Q: What surface does this minibinder cover on its target, a CMP/dCMP-type deaminase domain-containing protein from the Parcubacteria group?

Target: MKKLAKKNTKYKRPSWDEYFLGITNSVGLRATCDKSGNGCVITQDNRIVSTGYTGSLSGLPHCNDVGHNIKLNDCVRTIHAEQNAITQALKFGISLNGATIYCKTTPCSACAKMATSLGIKKIIVEK

Starting binder: SSNEREFTVEYRNKKGTKAELVIITGKGTARAYYRLLFDGKELIHEANPKDTHEETIEKLKKYATPEAIELAKELREAYLAYLEFVKEAQ

A: It covers an exposed strand and the neighboring helix and loop. The binder's first strand pairs with the target's backbone from Lys121 to Lys127, while its second helix reaches target Thr106, Lys113 and Thr116. All structures and binding effects here are predicted, not measured. The binder has 90 residues, so higher numbers belong to the target, and lower ones to the binder unless I say otherwise.

Q: How does F7W with A81D rate: better, worse or equivalent?

A: Equivalent, by prediction, so the start remains the baseline. Trp7 hydrogen-bonds to Thr116 and reaches Ala112 but leaves Ala115 and Ile120. Asp81 hydrogen-bonds to Ser109, while Glu88 loses its salt bridge to Lys113. Gains and losses may cancel.

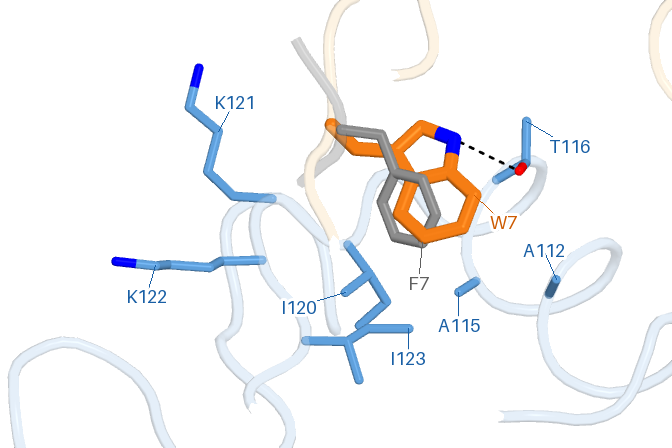
F7W near Ala112, Thr116 and Ile123, with the old side chain gray, the new one orange and target residues blue. Throughout, dashed lines are the polar contacts of just the one model drawn; the description keeps to bonds found in a majority of the models.

Q: Should I prioritize E10Y, Y11Q and Y82W?

A: No, predicted binding falls sharply. The mutations remove the carboxylate that pairs with Lys122 and the ring lying against Thr106 and Val125. The variant has no reliable pose, so the cause is uncertain.

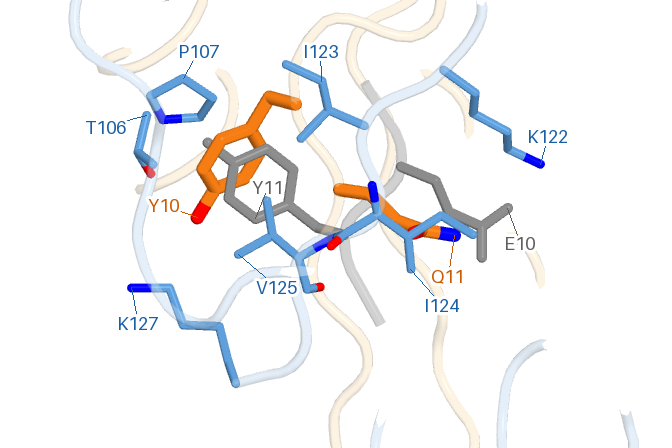
E10Y and Y11Q laid onto the baseline's pose, near Thr106, Lys122 and Val125.

Q: Is the variant with F7E and Y11V predicted to bind more strongly?

A: Yes, far more strongly, and it becomes the baseline. Glu7 gives up hydrophobic contacts and hydrogen-bonds to Thr116, while Val11 touches Lys127 instead of Thr106 and Val125. Elsewhere, Glu20 pairs with Lys122, and Glu77 reaches Cys108 and Ser109. Removing the bulky tyrosine may let the binder settle closer, though neither mutation is isolated.

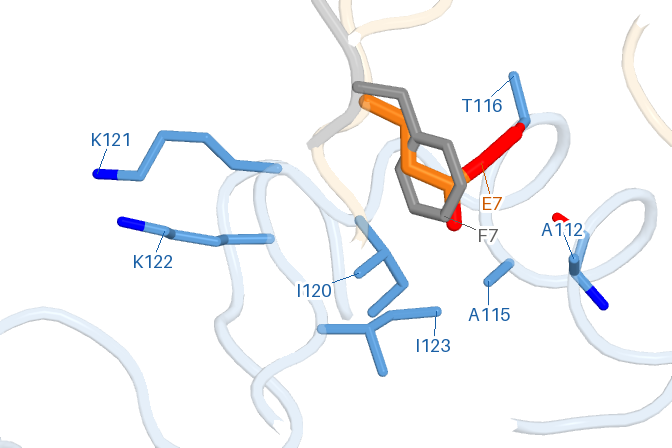
F7E beside Ala115, Thr116 and Ile120.

Q: Would one anticipate weaker binding from E7F, E77G and L80R?

A: No, better binding is expected, and this is the new baseline. The restored Phe7 nestles among Ala112, Ala115, Ile120 and Ile123, a patch suited to a nonpolar ring. In the second helix, Arg80 forms a salt bridge with target Asp74, and Gly77 only grazes the surface around Cys108. Any of these could contribute.

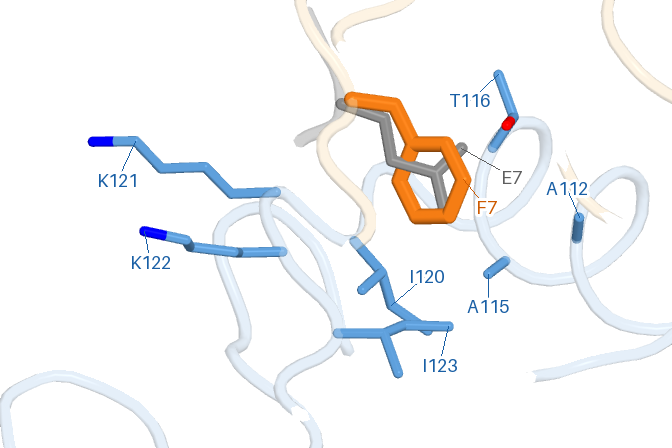
E7F among Ala112, Ala115, Ile120 and Ile123.

Q: Is the variant with R12K, L71R and E74L better, worse or equivalent?

A: Far worse, as modelled. Lys12 keeps the strand pairing but lacks arginine's salt bridge to target Asp17. Positions 71 and 74 both let go of Lys127, and 74 also leaves Thr106, which probably loosens this end of the interface.

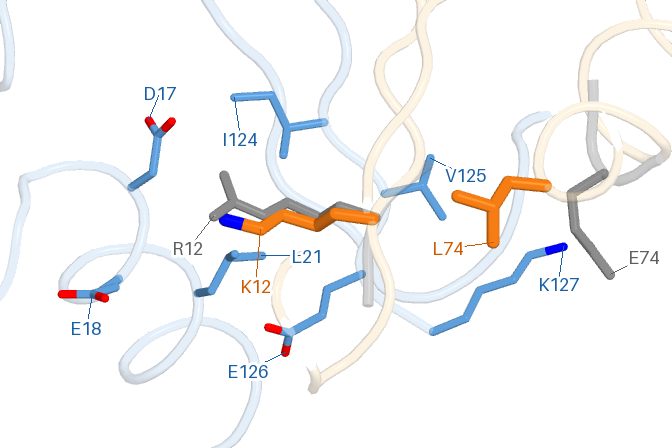
R12K and E74L with target Asp17, Glu126 and Lys127.

Q: Do S1D and F85L deserve priority?

A: Not particularly; predicted binding is unchanged. Position 1 makes no lasting contact. Leu85 loses the ring's contacts with Lys113 and Thr116, perhaps offset by Glu88 pairing with Lys113.

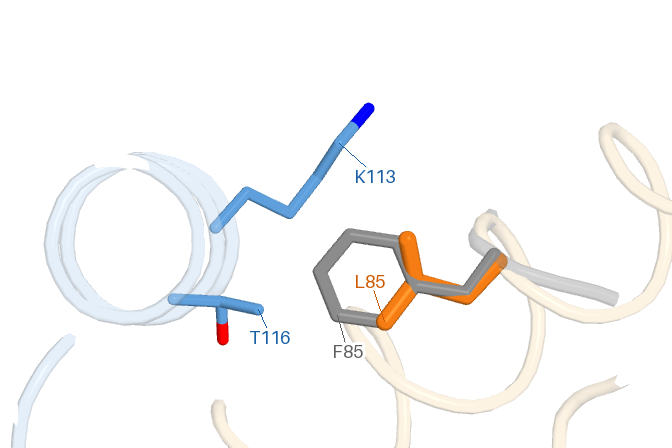
F85L opposite Lys113 and Thr116.

Q: Are S2P and F7L predicted to strengthen binding?

A: No, it appears comparable. Leu7 covers the same hydrophobic patch and also touches Lys122, suggesting that an aromatic ring is dispensable. Pro2 stays off the interface.

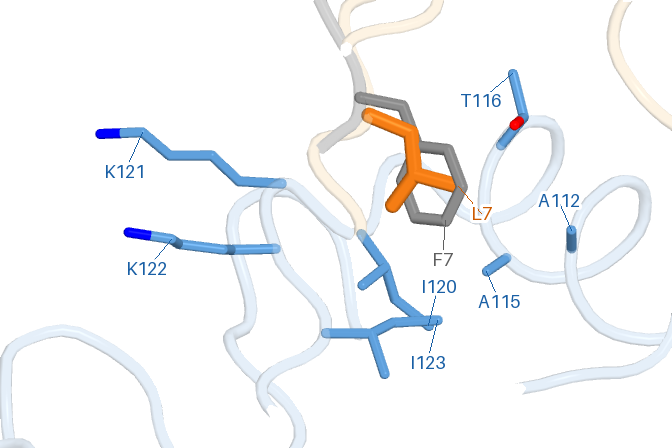
F7L among Ala112, Ala115, Ile120 and Ile123.

Q: Should I expect weaker binding with N3D, R5K and R80L?

A: No, comparable binding is expected. Asp3 and Lys5 form no stable contacts, and Leu80 gives up the salt bridge to target Asp74, so that pairing seems to matter little.

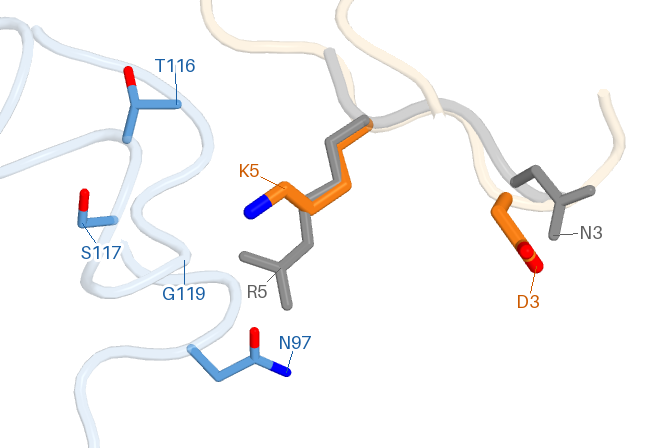
R5K and N3D with Asn97, Thr116 and Gly119.

Q: How would you evaluate E6T, E74D and R76H?

A: As equivalent in predicted binding. The binder's shorter Asp74 retains the backbone hydrogen bond with Thr106 and the salt bridge to Lys127, so either acid seems to serve. Thr6 remains peripheral, and His76 has no firm contact.

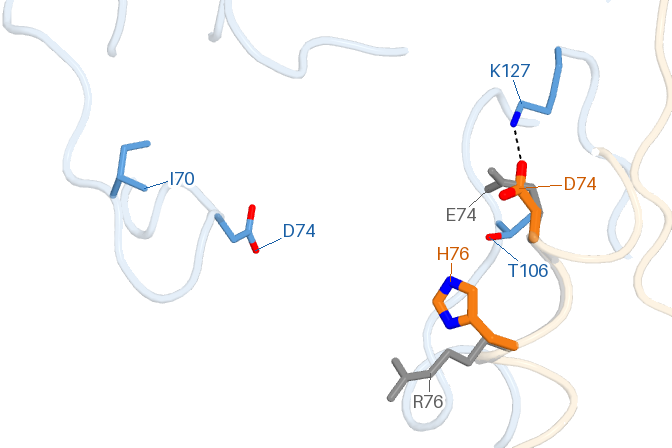
E74D and R76H with Thr106 and Lys127.

Q: Is R5E with F7I and E10F worth prioritizing?

A: No, computed binding falls. Glu5 gains a salt bridge to Lys121, Ile7 stays on the hydrophobic patch, and Phe10 keeps the backbone pairing while touching Ile124. However, Lys122 loses its salt bridges to Glu10 and Glu20 and its contact with Thr8, a plausible source of the decline.

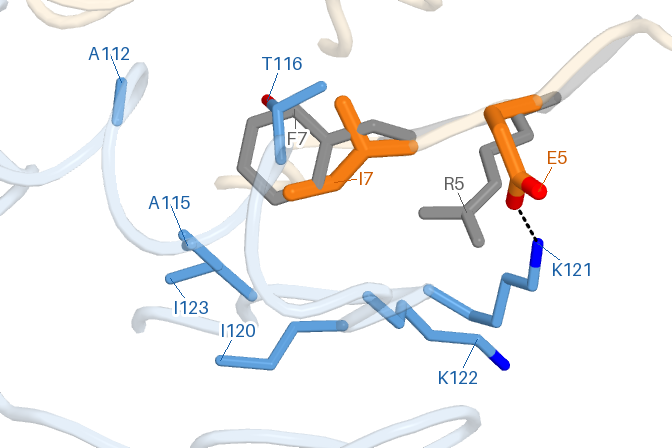
F7I and R5E near Ile120, Lys121 and Ile123.

Q: Do R5Q and A81V raise predicted binding?

A: No, it looks similar. Val81 extends beyond Ser109 to Ala112 and Lys113, while Gln5 has no steady partner. Lost contacts, including Val9 with Pro107 and Glu20 with Lys122, may balance the added packing.

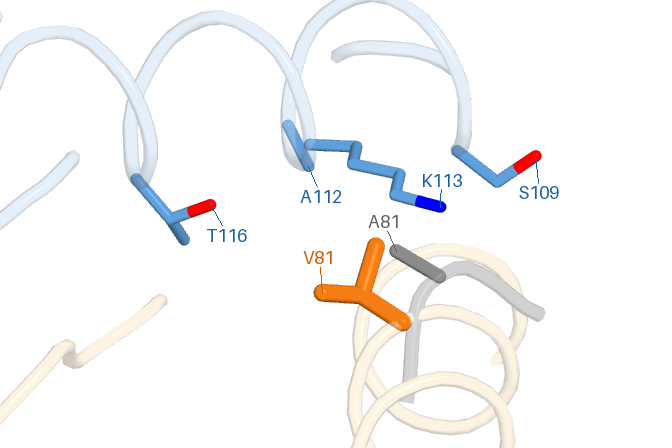
A81V facing Ser109, Ala112 and Lys113.

Q: Would one anticipate a weaker binder from V9K and A81R?

A: Yes, a much weaker one is predicted. In the baseline, Val9 rests against Pro107 and Ala81 against Ser109. Long, charged replacements may not fit there, although no dependable pose emerges to show it.

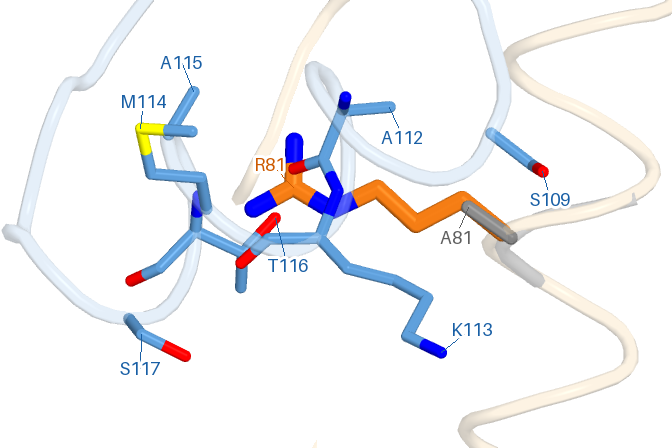
A81R superimposed on the baseline's pose, near Ser109, Ala112 and Lys113.

Q: Better, worse or equivalent for F7Y, N13E and R80H?

A: Far worse in the predictions. Tyrosine would bring a hydroxyl to the hydrophobic patch, Glu13 adds charge near Lys127, and His80 replaces the partner of target Asp74. With the pose uncertain, contacts cannot assign the blame.

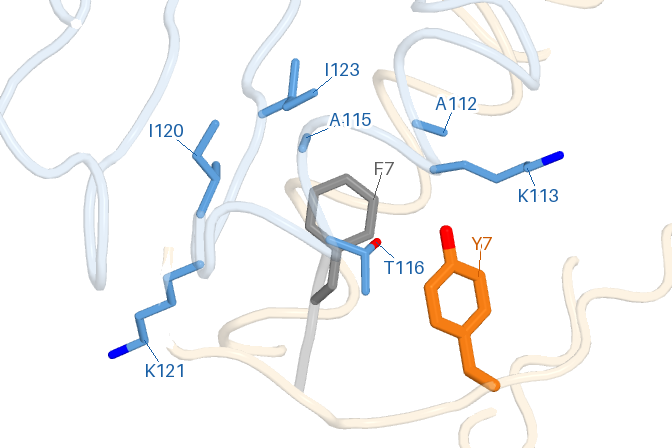
F7Y placed on the baseline's pose, among Ala112, Ala115 and Ile123.

Q: Should R5Q with F85L be a priority?

A: There is no particular reason; modelled binding holds level. Neither new side chain engages the target, and Glu88 again pairs with Lys113. Phe85 appears replaceable.

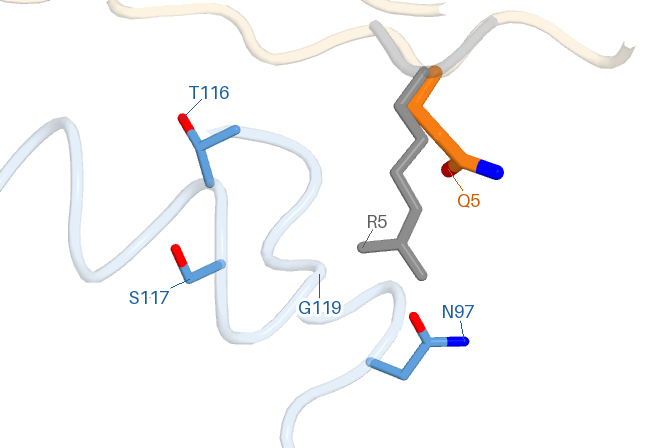
R5Q with Asn97, Thr116, Ser117 and Gly119.

Q: Is stronger binding predicted for R5H, E6K and T8M?

A: No, about the same. His5 touches Thr116 and Gly119 and hydrogen-bonds to Ile120's backbone, Lys6 stays marginal, and Met8 preserves the strand pairing. Lys122 loses its salt bridges here too, so either His5 compensates or those bridges are not decisive.

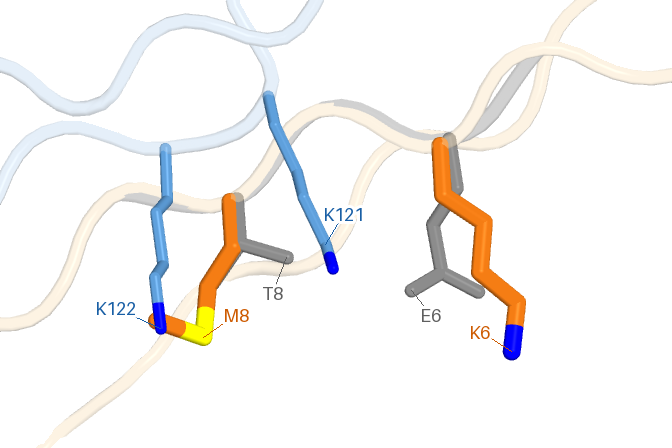
T8M and E6K beside Lys121 and Lys122.

Q: Would you expect F7N, R12V and K14Y to weaken binding?

A: Yes, a large loss is expected. Polar Asn7 is a poor match for the hydrophobic patch, Val12 cannot form a salt bridge with target Asp17, and Tyr14 replaces a lysine lying against Glu126. These are only possible causes, since the binder cannot be placed confidently.

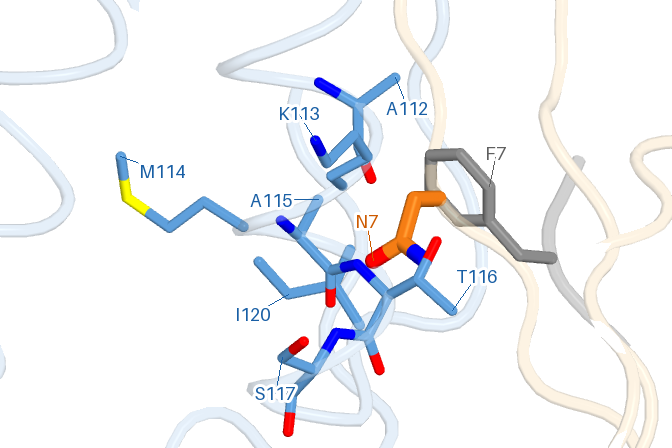
F7N overlaid on the baseline's pose, near Ala112, Ala115 and Ile120.

Q: How does T65N with A81V compare?

A: It is predicted to be equivalent. Asn65 lies in a loop off the interface. Val81 again reaches Ala112 and Lys113, while Val9 shifts from Pro107 to Ile123 and Leu71 leaves Lys127, apparently an even trade.

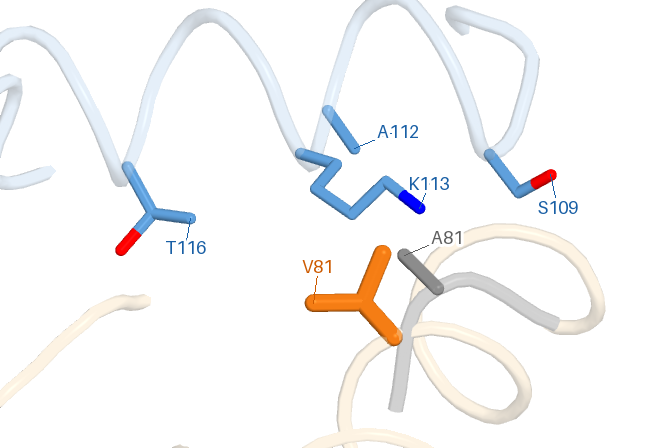
A81V against Ser109, Ala112 and Lys113.

Q: Should I favor R12H with E84Y?

A: Not especially; computed binding is unchanged. His12 keeps the backbone pairing and swaps the salt bridge with target Asp17 for a hydrogen bond to Glu126. Tyr84 still leans on Lys113 without the charge pairing. Neither bridge looks essential.

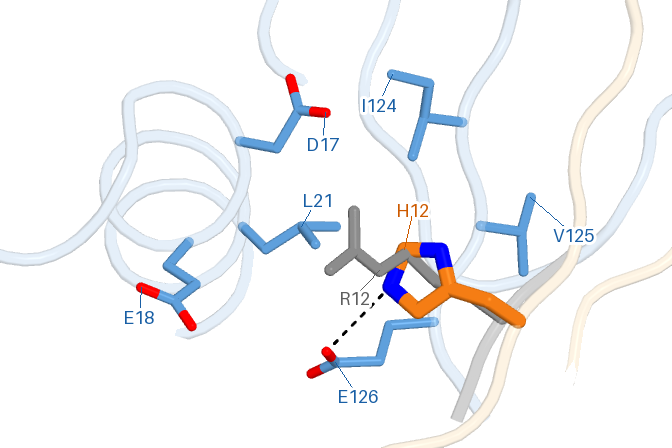
R12H near target Asp17, Val125 and Glu126.

Q: Is T8S with E84V predicted to bind more tightly?

A: No, it appears comparable. Ser8 loses contact with Lys122 but keeps its backbone hydrogen bonds, which probably matter more. Val84 still touches Lys113.

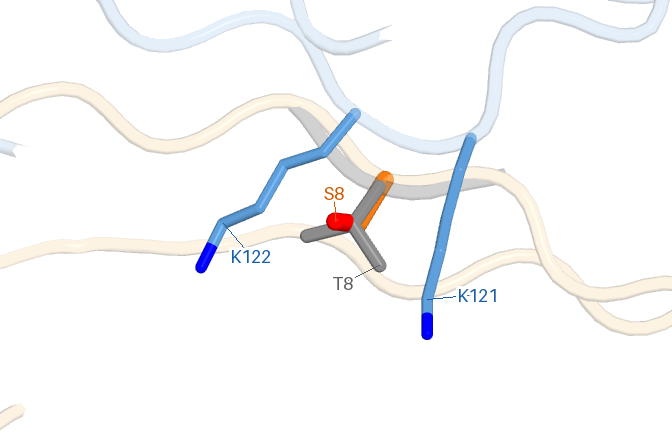
T8S beside Lys121 and Lys122.

Q: Which design comes out best overall?

A: The baseline carrying Y11V, E77G and L80R, with Phe7 as in the start. It is predicted to bind far better than the starting binder, through a confidently modelled interface.

Its sequence: SSNEREFTVEVRNKKGTKAELVIITGKGTARAYYRLLFDGKELIHEANPKDTHEETIEKLKKYATPEAIELAKELRGAYRAYLEFVKEAQ

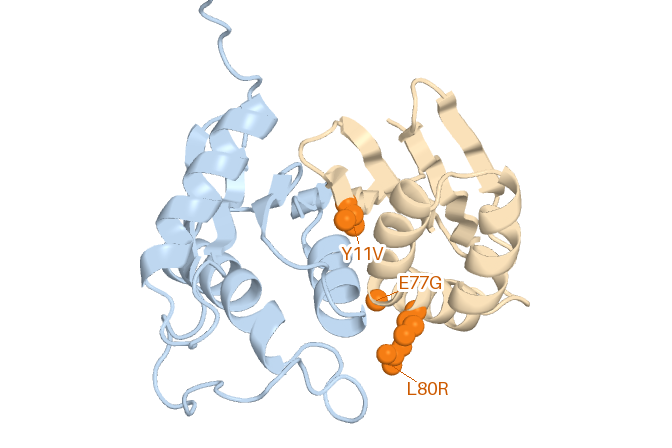
The whole final complex, with the target pale blue, the binder pale orange and side chains that differ from the start as orange spheres.

Q: What does this target want from a binder?

A: The predictions favor a strand whose positions 8, 10 and 12 pair with the target's backbone from Lys121 to Lys127, with phenylalanine or leucine at 7 on the hydrophobic patch. They favor compact residues between that strand and the target-facing helix: valine at 9 and 11, glycine at 77, and alanine or valine at 81. An acid at 74 suits Lys127, and acids at 10 and 20 may help at Lys122. Positions 8, 80, 84 and 85 tolerate some variety.

They disfavor long, charged residues at 9 and 81, aromatics at 10, and stripping the contacts around Lys127. Tyrosine and asparagine at 7 also appear in poorly ranked variants, though glutamate there appears in a strong one. Every variant combines mutations, so each single-position preference remains an inference.